User: I'd like to understand what makes a binder better against one target, swap by swap. The target is the MazG nucleotide pyrophosphohydrolase domain-containing protein from Gammaproteobacteria, possibly just one domain of it: MQKFGLDSLRSDKYSSLESEIVKEKATTLGRAGKRLQQAVDHYYANIDGAGETHRQSLINEVTDAVWALILQREFSGFCHQNLEWITEHYDVPPEAINRMGKQPHK
The binder is an 84-residue minibinder, and this is the parent sequence to begin with: SIEEEFRRVEEDPSHSADLIRRVEELAPPGDRTMERLILLLIGAADVFLEAVAAGADPEELQETLDDIAPILMMIISRLRKLAQ

The predicted pose of the binder on its target:
């Protein structure tokens, strides 16, 4: 089949406007997940040689990415146990989790 | 497995419908979280398939594929929880 569309799986479940909103939510949520993975990878790649200022920057970037992912999950309707889920599926350094408790940013 | 179906989508975009059907087969009826996740999966897959149809370059295609993976992670996590 030449077409790669999902027409047979797109039911009458949502309008074309709802379709565009869902696409935006899906891509924004995926991007937040990718950002967190990148921040975690960057932390572990650089932490051993980091001075204190650089170390704090590495931790902050992970913490910010965790908050961004929590926010996007909440916007998509996933409002429970987000931090627990994130720590189960991403190797978030403990310092970044501790930083969230000290920064009532939200 | 859902992971194997996703690898097939990476190799051949026409498998996107099969991935979604597999998730729908595994989802229990009436679970609103799974309904939301499936709609998000369809949305991310649509963006990927639209990029394929538009002839997007490999970097853009990879970006749209990368957006699917976190949604599948959420789906797999939910399915495991529902199976308990």
């Amino acid at each position: 089949m030449q077409k790669f569309g999902l027409d047979s799986l797109r039911s009458d479940k949502y309008s074309s406007l709802e379709s565009e909103i869902v696409k935006e939510k899906a891509t924004t949520l995926g991007r937040a997940g990718k950002r967190l993975q990148q921040a975690v990878d960057h932390y572990y790649a650089n932490i051993d040689g980091a001075g204190e200022t650089h170390r704090q920057s590495l931790i902050n970037e992970v913490t910010d990415a965790v908050w961004a992912l929590i926010l996007q999950r909440e916007f998509s309707g996933f409002c429970h146990q987000n931090l627990e889920w994130i720590t189960e599926h991403y190797d978030v350094p403990p310092e970044a989790i501790n930083r969230m408790g000290k920064q009532p940013h939200k | 497995s859902i992971e194997e179906e996703f690898r097939r989508v990476e190799e051949d975009p026409s498998h996107s419908a099969d991935l979604i059907r597999r998730v729908e087969e595994l989802a229990p009826p009436g679970d609103r979280t799974m309904e939301r996740l499936i709609l998000l999966l369809i949305g991310a897959a649509d963006v990927f398939l639209e990029a394929v149809a538009a002839g997007a370059d490999p970097e853009e295609l990879q970006e749209t594929l990368d957006d699917i993976a976190p949604i599948l992670m959420m789906i797999i996590s939910r399915l495991r929880k529902l199976a308990q």
What does the site look like?

Advisor: It is a mostly helical surface with two characters. One part is greasy and aromatic, with L29, L69, F78 and W85. The other is strongly basic, with R10, K23, K25, R31 and K34. Helices 3 and 4 of the binder make most of the contacts. On helix 3, L40 packs against K25, A26 and F78, while D46 and E50 form salt bridges with R10 and K23. On helix 4, M74 packs against L29, R73 and W85, and D66 pairs with K34. Helix 2 adds smaller contacts with F4, L6 and L9. All of this is computed, not measured: the structures are models, and each swap's effect comes from comparing the interface scores a structure predictor gives. Whether any of these sequences really binds is unknown.

User: Start with R36E on helix 3 plus S77A on helix 4. R36 packs on the target's F78, and S77 packs on W85 and hydrogen-bonds with it. What happens?

Advisor: The variant is predicted to bind far more weakly, and the model no longer places the binder with confidence, so there are no new contacts to trust. One likely factor is that alanine has no hydroxyl to keep the hydrogen bond with W85. R36E reverses a charge at the same time, so the two effects can't be separated. The parent sequence stays as it was.

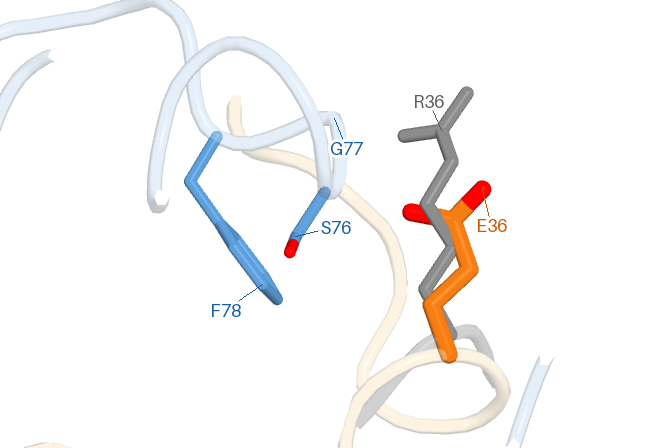
Close-up of R36E near the target's S76, G77 and F78, with the old side chain in gray, the new one in orange and the target's residues in blue. Only one of the repeated predictions is pictured each time, with dashes for its possible hydrogen bonds; the text goes by what most predictions agree on, which may be fewer bonds.

User: What about G43N with V52S, both on helix 3? G43 lies close to V22, K23 and A26, and V52 is at the edge of F4.

Advisor: This pair is predicted to weaken binding by a large margin, again without a trustworthy pose. Glycine has no side chain, so asparagine adds polar bulk where the binder runs close to the target, and that may be part of the problem. V52S also trades a greasy side chain for a polar one, so the blame remains shared. The parent sequence is unchanged.

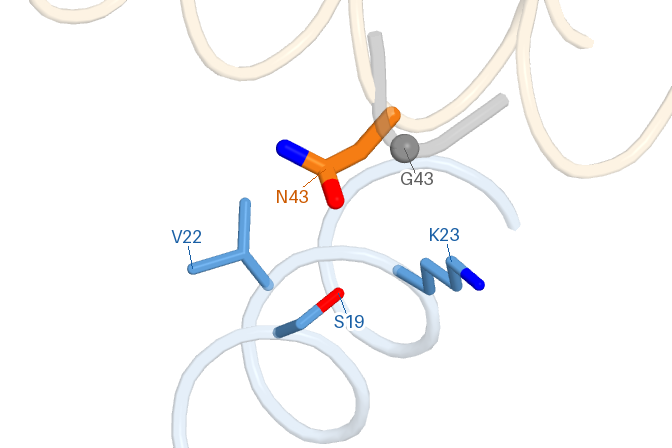
Close-up of G43N with the target's S19, V22 and K23.

User: Next, E24Y on helix 2 and L49W on helix 3. E24 only grazes L9 and K13, while L49 packs on F4 and L6.

Advisor: Binding is predicted to be weaker. Y24 does pack on L9, but W49 loses its steady contact with F4 and L6, and V47 lets go of T27. The likely reading is that one new aromatic contact doesn't make up for the greasy ones lost, though the swaps were only modelled together. The parent sequence carries on as before.

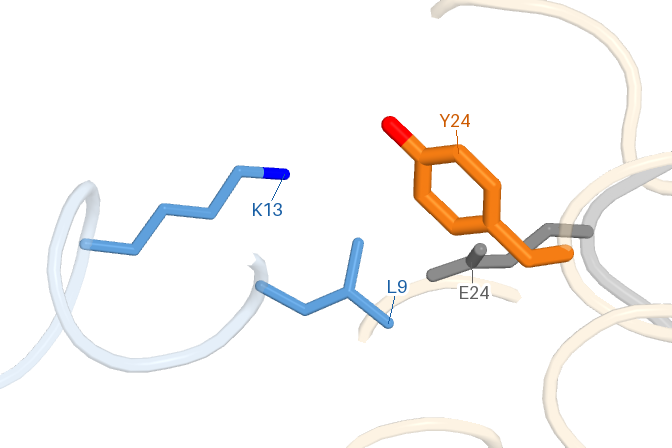
Close-up of E24Y with the target's L9 and K13.

User: Now R36Q and L37S, neighbors on helix 3 that both pack on F78. What does the prediction say?

Advisor: The variant is predicted to bind more tightly, and it becomes the parent sequence. Q36 still packs on F78, and its side chain now hydrogen-bonds to the backbone of S76. S37 gives up most of its contact with F78. On helix 4, M74 exchanges R73 for F78, S77 gains a hydrogen bond with H89, and K81 forms a salt bridge with E88. The added polar contacts probably help, but the gain belongs to the pair, not to either swap alone.

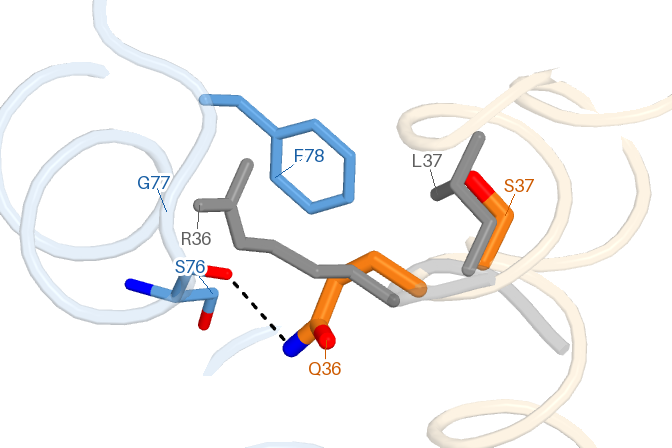
Close-up of R36Q and L37S with the target's S76, G77 and F78.

User: And S16R on helix 2, where the serine sits at the edge of L6?

Advisor: That single swap is predicted to diminish binding severely, and the model finds no placement it trusts. Arginine is much longer than serine and carries a charge, which may suit poorly a spot beside a greasy leucine. The parent sequence keeps S16.

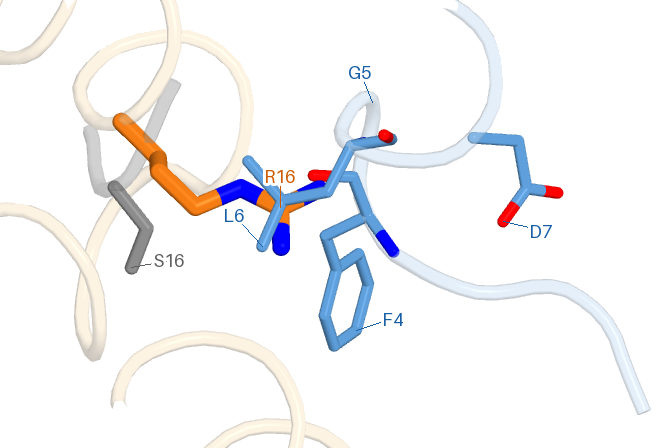
Close-up of S16R, with the variant laid onto the earlier design's pose, near the target's F4, G5, L6 and D7.

User: Try T33D with A44G, both on helix 3. T33 packs on F78, and A44 lightly touches A26.

Advisor: Together they are predicted to strengthen binding, so both enter the parent sequence. The contacts don't show why. D33 packs on F78 as threonine did, G44 still only brushes A26, and V47 actually loses its packing on T27. Neither swap can be credited on its own.

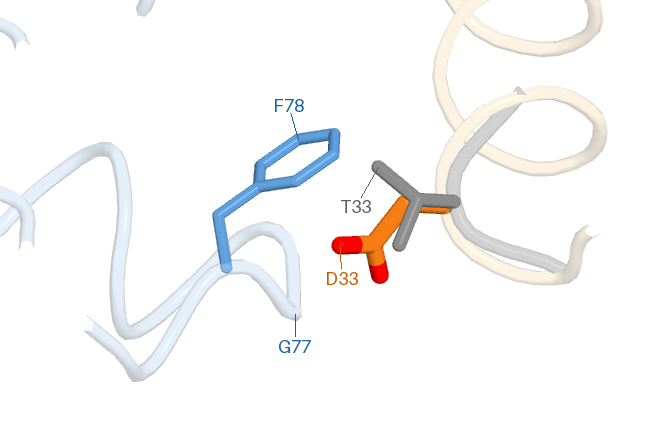
Close-up of T33D with the target's G77 and F78.

User: How about A17R on helix 2, where alanine packs on G5, along with I71M on helix 4, where isoleucine packs on A26?

Advisor: The variant is predicted to bind more weakly. R17 leaves G5 and only grazes S8 and L9, whereas M71 keeps its packing on A26 and D67 picks up G30. The visible loss is at position 17, where a small side chain probably fits against glycine better than a long charged one. That remains a suspicion, since I71M came along too. The parent sequence holds.

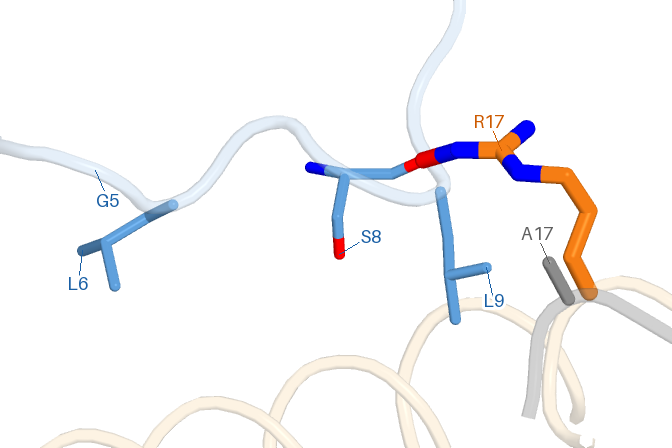
Close-up of A17R with the target's G5, L6, S8 and L9.

User: Then A17K, with M74R on helix 4? M74 now packs on L29, F78 and W85.

Advisor: Binding is predicted to be far weaker, and the whole pose shifts. Neither K17 nor R74 keeps a steady contact. D66 loses its packing on K34, and D67 loses a salt bridge with R31. A charged arginine is a poor match for the greasy and aromatic surface that methionine covered, which may explain part of the drop. The parent sequence is retained.

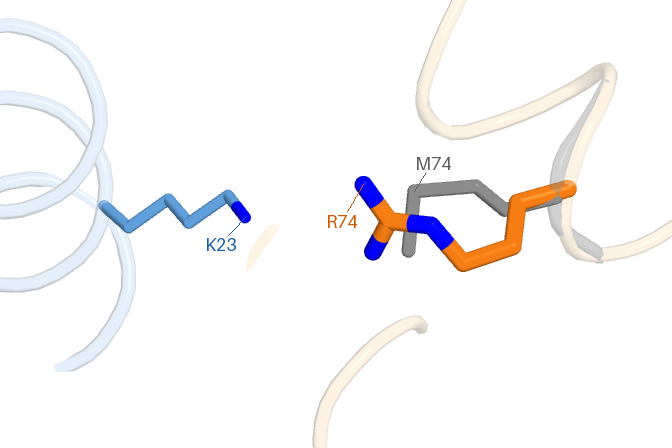
Close-up of M74R, with the old binder laid onto the new pose, near the target's K23.

User: What does A45G do on helix 3, where the alanine lightly touches L6?

Advisor: It is predicted to leave binding about the same. G45 loses its slight contact, while nearby I42 begins to pack on L6, which may balance the change. The parent sequence still has A45.

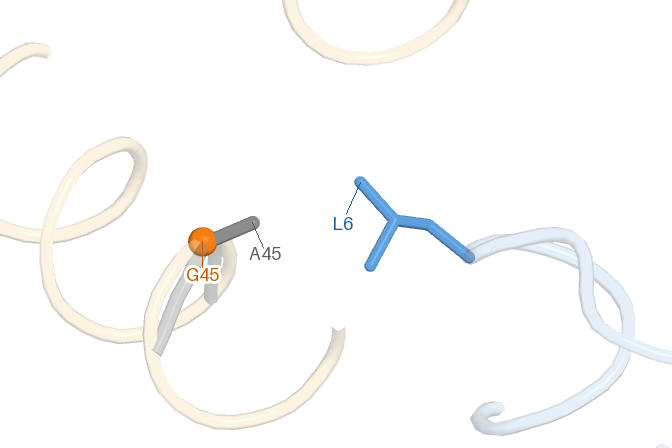
Close-up of A45G with the target's L6.

User: And P70F on helix 4? The proline packs on G30 and G33.

Advisor: This swap alone is predicted to boost binding by a wide margin, and F70 joins the parent sequence. The phenylalanine keeps G30 and G33 and also reaches L29, L69 and W85. Elsewhere, L40 gains L29 and D67 gains G30, while S77 loses its hydrogen bond and packing with H89. The likely reason is that a large aromatic side chain covers much more of this greasy patch than proline can.

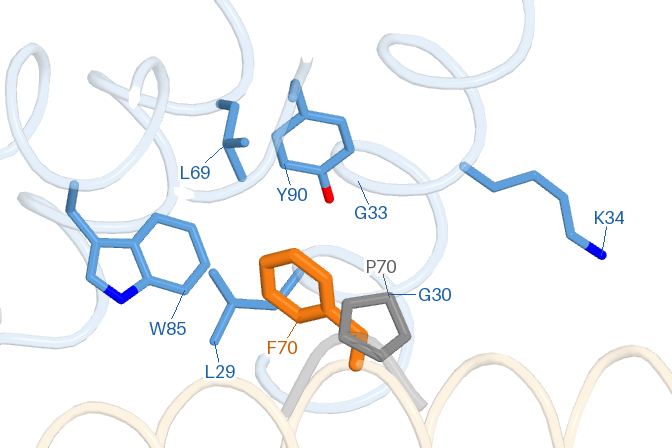
Close-up of P70F with the target's L29, G30, G33, K34, L69, W85 and Y90.

User: Back to helix 3: what about G43D, beside V22, K23 and A26?

Advisor: It is predicted to weaken binding greatly. D43 does make a side-chain hydrogen bond to the backbone of A26, but the pose shifts. L40 loses A26, and D46 and V47 both lose K23. New contacts from E24 and I38 to Y14, and from E35 to L17, don't rescue the prediction. An acidic group near lysines sounds attractive, yet here its added bulk may push established contacts aside. G43 stays in the parent sequence.

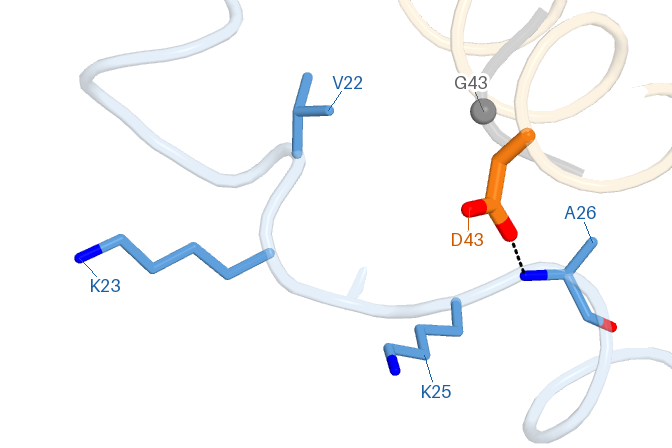
Close-up of G43D with the target's V22, K23, K25 and A26.

User: Consider I42M on helix 3, which starts at the edge of L9 and R10, together with M74F on helix 4.

Advisor: The pair is predicted to bind far more weakly, and the contacts don't account for so large a drop. M42 packs on R10, more than isoleucine did. F74 holds F78 and W85 and gains R73, though it gives up L29. The parent sequence keeps both original residues.

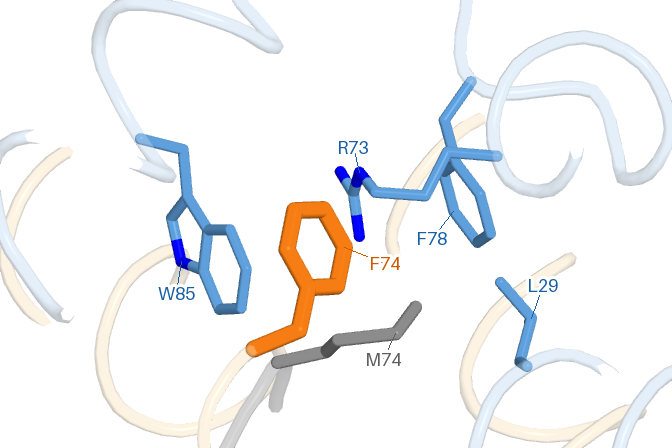
Close-up of M74F with the target's L29, R73, F78 and W85.

User: What if E24L and I42T go in together? E24 has no steady contact in the current model, and I42 is still at the edge of L9 and R10.

Advisor: Predicted binding is about the same. L24 finds no steady partner either, and T42 merely grazes L6. L40 loses its packing on A26 and L29, so it is a little surprising that the prediction holds level, and the contacts don't say why. The parent sequence doesn't change.

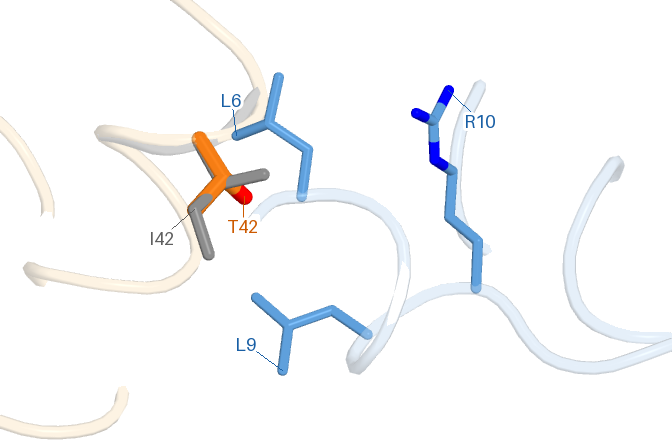
Close-up of I42T with the target's L6, L9 and R10.

User: Now Q36R and G43A on helix 3. Q36 holds the backbone of S76 and packs on F78, and G43 is the tight spot near V22, K23 and A26.

Advisor: There is no real change in predicted binding. R36 gives up the hydrogen bond but packs on G77 as well as F78. A43 packs on V22 and K23, and S77 regains a hydrogen bond with H89. These gains and losses may roughly cancel. The parent sequence keeps Q36 and G43.

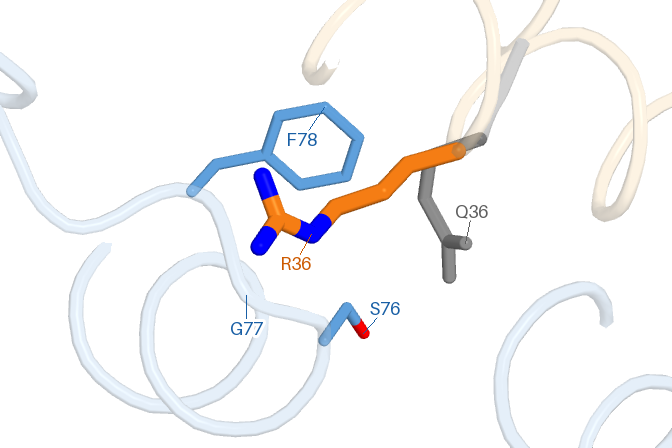
Close-up of Q36R with the target's S76, G77 and F78.

User: How do L39A on helix 3 and F70N on helix 4 fare? L39 packs on Y14, and F70 covers L29, G30, G33, L69 and W85.

Advisor: They are predicted to diminish binding drastically. N70 keeps only G30, A39 barely reaches Y14 and V22, and L40 loses L29. Both swaps remove greasy surface, and asparagine is a polar side chain facing a largely nonpolar patch, so the loss is plausible, though it can't be divided between them. The parent sequence keeps L39 and F70.

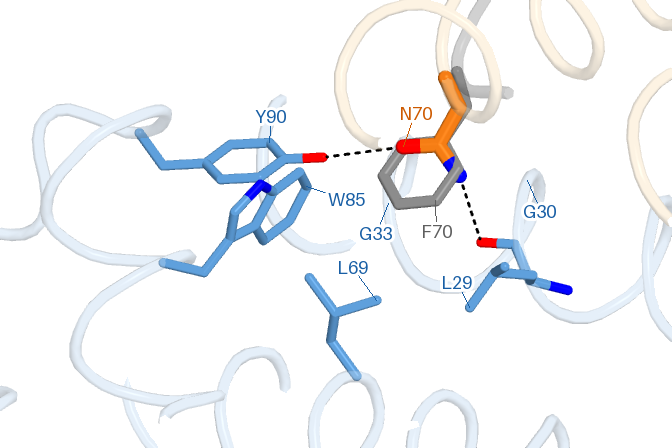
Close-up of F70N with the target's L29, G30, G33, L69, W85 and Y90.

User: And G44A on helix 3 with M73K on helix 4, where M73 packs on W85, H89 and Y90?

Advisor: Binding is predicted to stay about level. A44 brushes A26 just as glycine did. K73 keeps W85 and H89 but loses Y90, perhaps because the long carbon chain of lysine can still lie against the aromatic rings. Nearby, I71 moves from A26 to L29, and L40 loses L29. The parent sequence is kept.

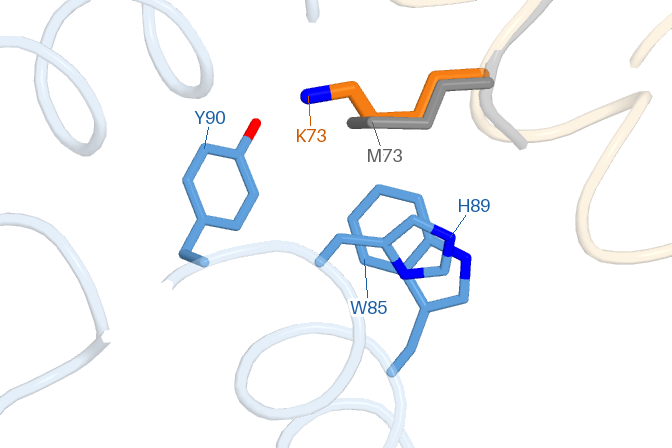
Close-up of M73K with the target's W85, H89 and Y90.

User: What about D33E, on helix 3 against F78?

Advisor: Predicted binding barely moves. E33 carries the same charge on a slightly longer side chain and packs on F78 as before, so little change makes sense. D33 remains in the parent sequence.

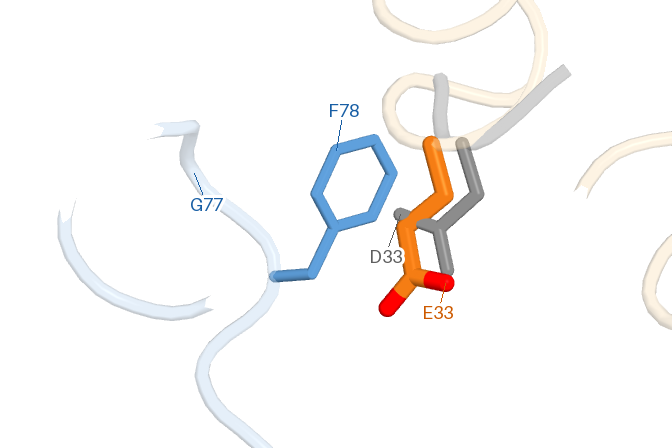
Close-up of D33E with the target's G77 and F78.

User: And D33S at the same position?

Advisor: Again the prediction is about the same, even though S33 only grazes F78. That suggests neither the negative charge nor the full contact matters much here. The parent sequence still carries D33.

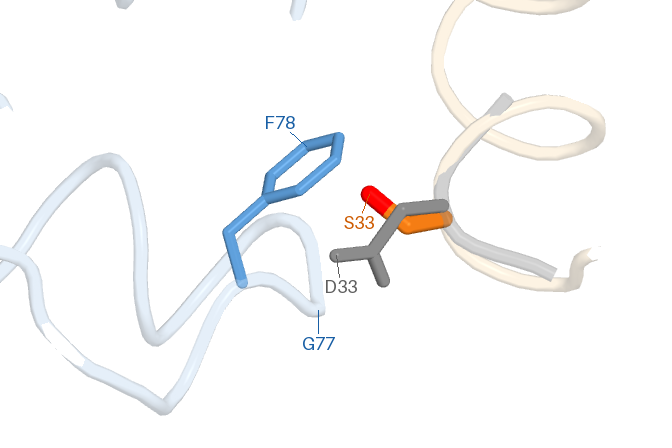
Close-up of D33S with the target's G77 and F78.

User: Last pair: P28H, in a loop without steady contact, and I42P on helix 3, at the edge of L9 and R10.

Advisor: This variant is predicted to bind far more weakly. Neither new residue makes a steady contact, Q36 loses its hydrogen bond to S76, and L40 loses A26 and L29. Proline disrupts the regular hydrogen bonding of a helix, so I42P may disturb helix 3, but P28H can't be ruled out as a contributor. The parent sequence stands.

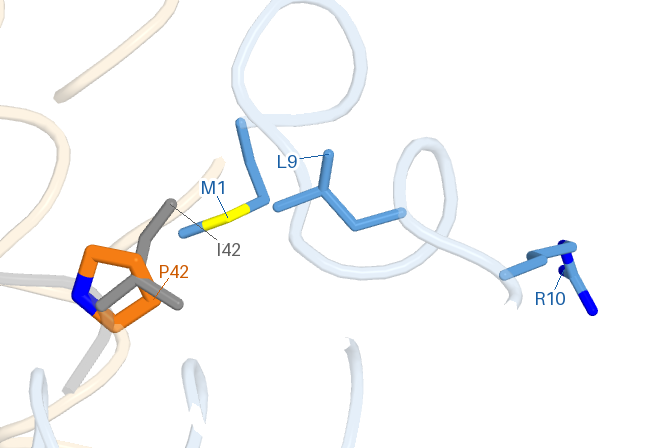
Close-up of I42P with the target's M1, L9 and R10.

User: So which sequence comes out best, and what sets it apart from the start?

Advisor: The best one differs from the start by T33D, R36Q, L37S, A44G and P70F, and is predicted to bind far more tightly, with a confident modelled interface: SIEEEFRRVEEDPSHSADLIRRVEELAPPGDRDMEQSILLLIGGADVFLEAVAAGADPEELQETLDDIAFILMMIISRLRKLAQ

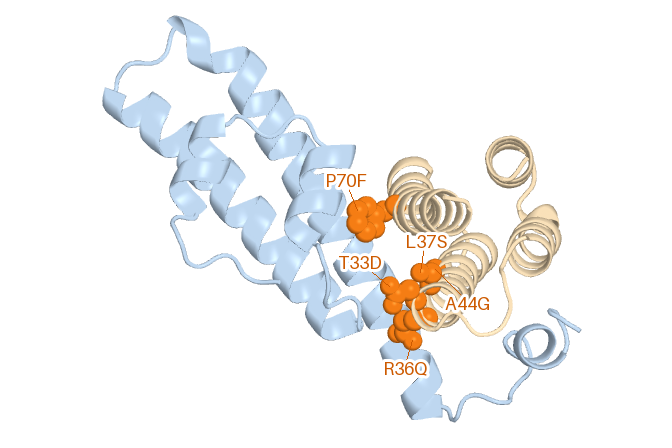
The whole final complex, with the target in pale blue, the binder in pale orange, and the side chains that differ from the start as orange spheres.

User: What does this target want from a binder, then?

Advisor: The predictions favor a greasy helix 4 set against the patch formed by L29, L69, F78 and W85. Position 70 is the clearest case: phenylalanine alone brings a large predicted gain over proline, while asparagine, tried alongside L39A, goes with a large loss. Methionine looks best kept at 74, since arginine and phenylalanine both appear in much weaker pairs, though neither was tested alone. Position 73 is more forgiving, and lysine seems acceptable there.

On helix 3, L40 fills the space around K25, A26, L29 and F78, and L39 covers Y14. Acidic side chains suit the basic part of the site: in the final model D46 pairs with R10, E50 with K23, and D66 on helix 4 with K34. Those three were never varied, so their value is inferred from contacts. Position 36 suits glutamine, which packs on F78 and reaches the backbone of S76. Arginine seems tolerable there, while glutamate appeared only in a failed pair. Position 33 accepts aspartate, glutamate or serine about equally.

The main thing to avoid is bulk or charge where the binder sits close. Position 43 favors glycine, or perhaps alanine. Aspartate alone is predicted to be much worse there, and asparagine came in a poor pair. S16 should not become arginine, and A17 is probably best left small, though its arginine and lysine swaps always had company. Proline at 42 is a doubtful choice within a helix. A new contact is also no guarantee: D43 gained a hydrogen bond, yet its predicted binding fell sharply as neighboring contacts were lost.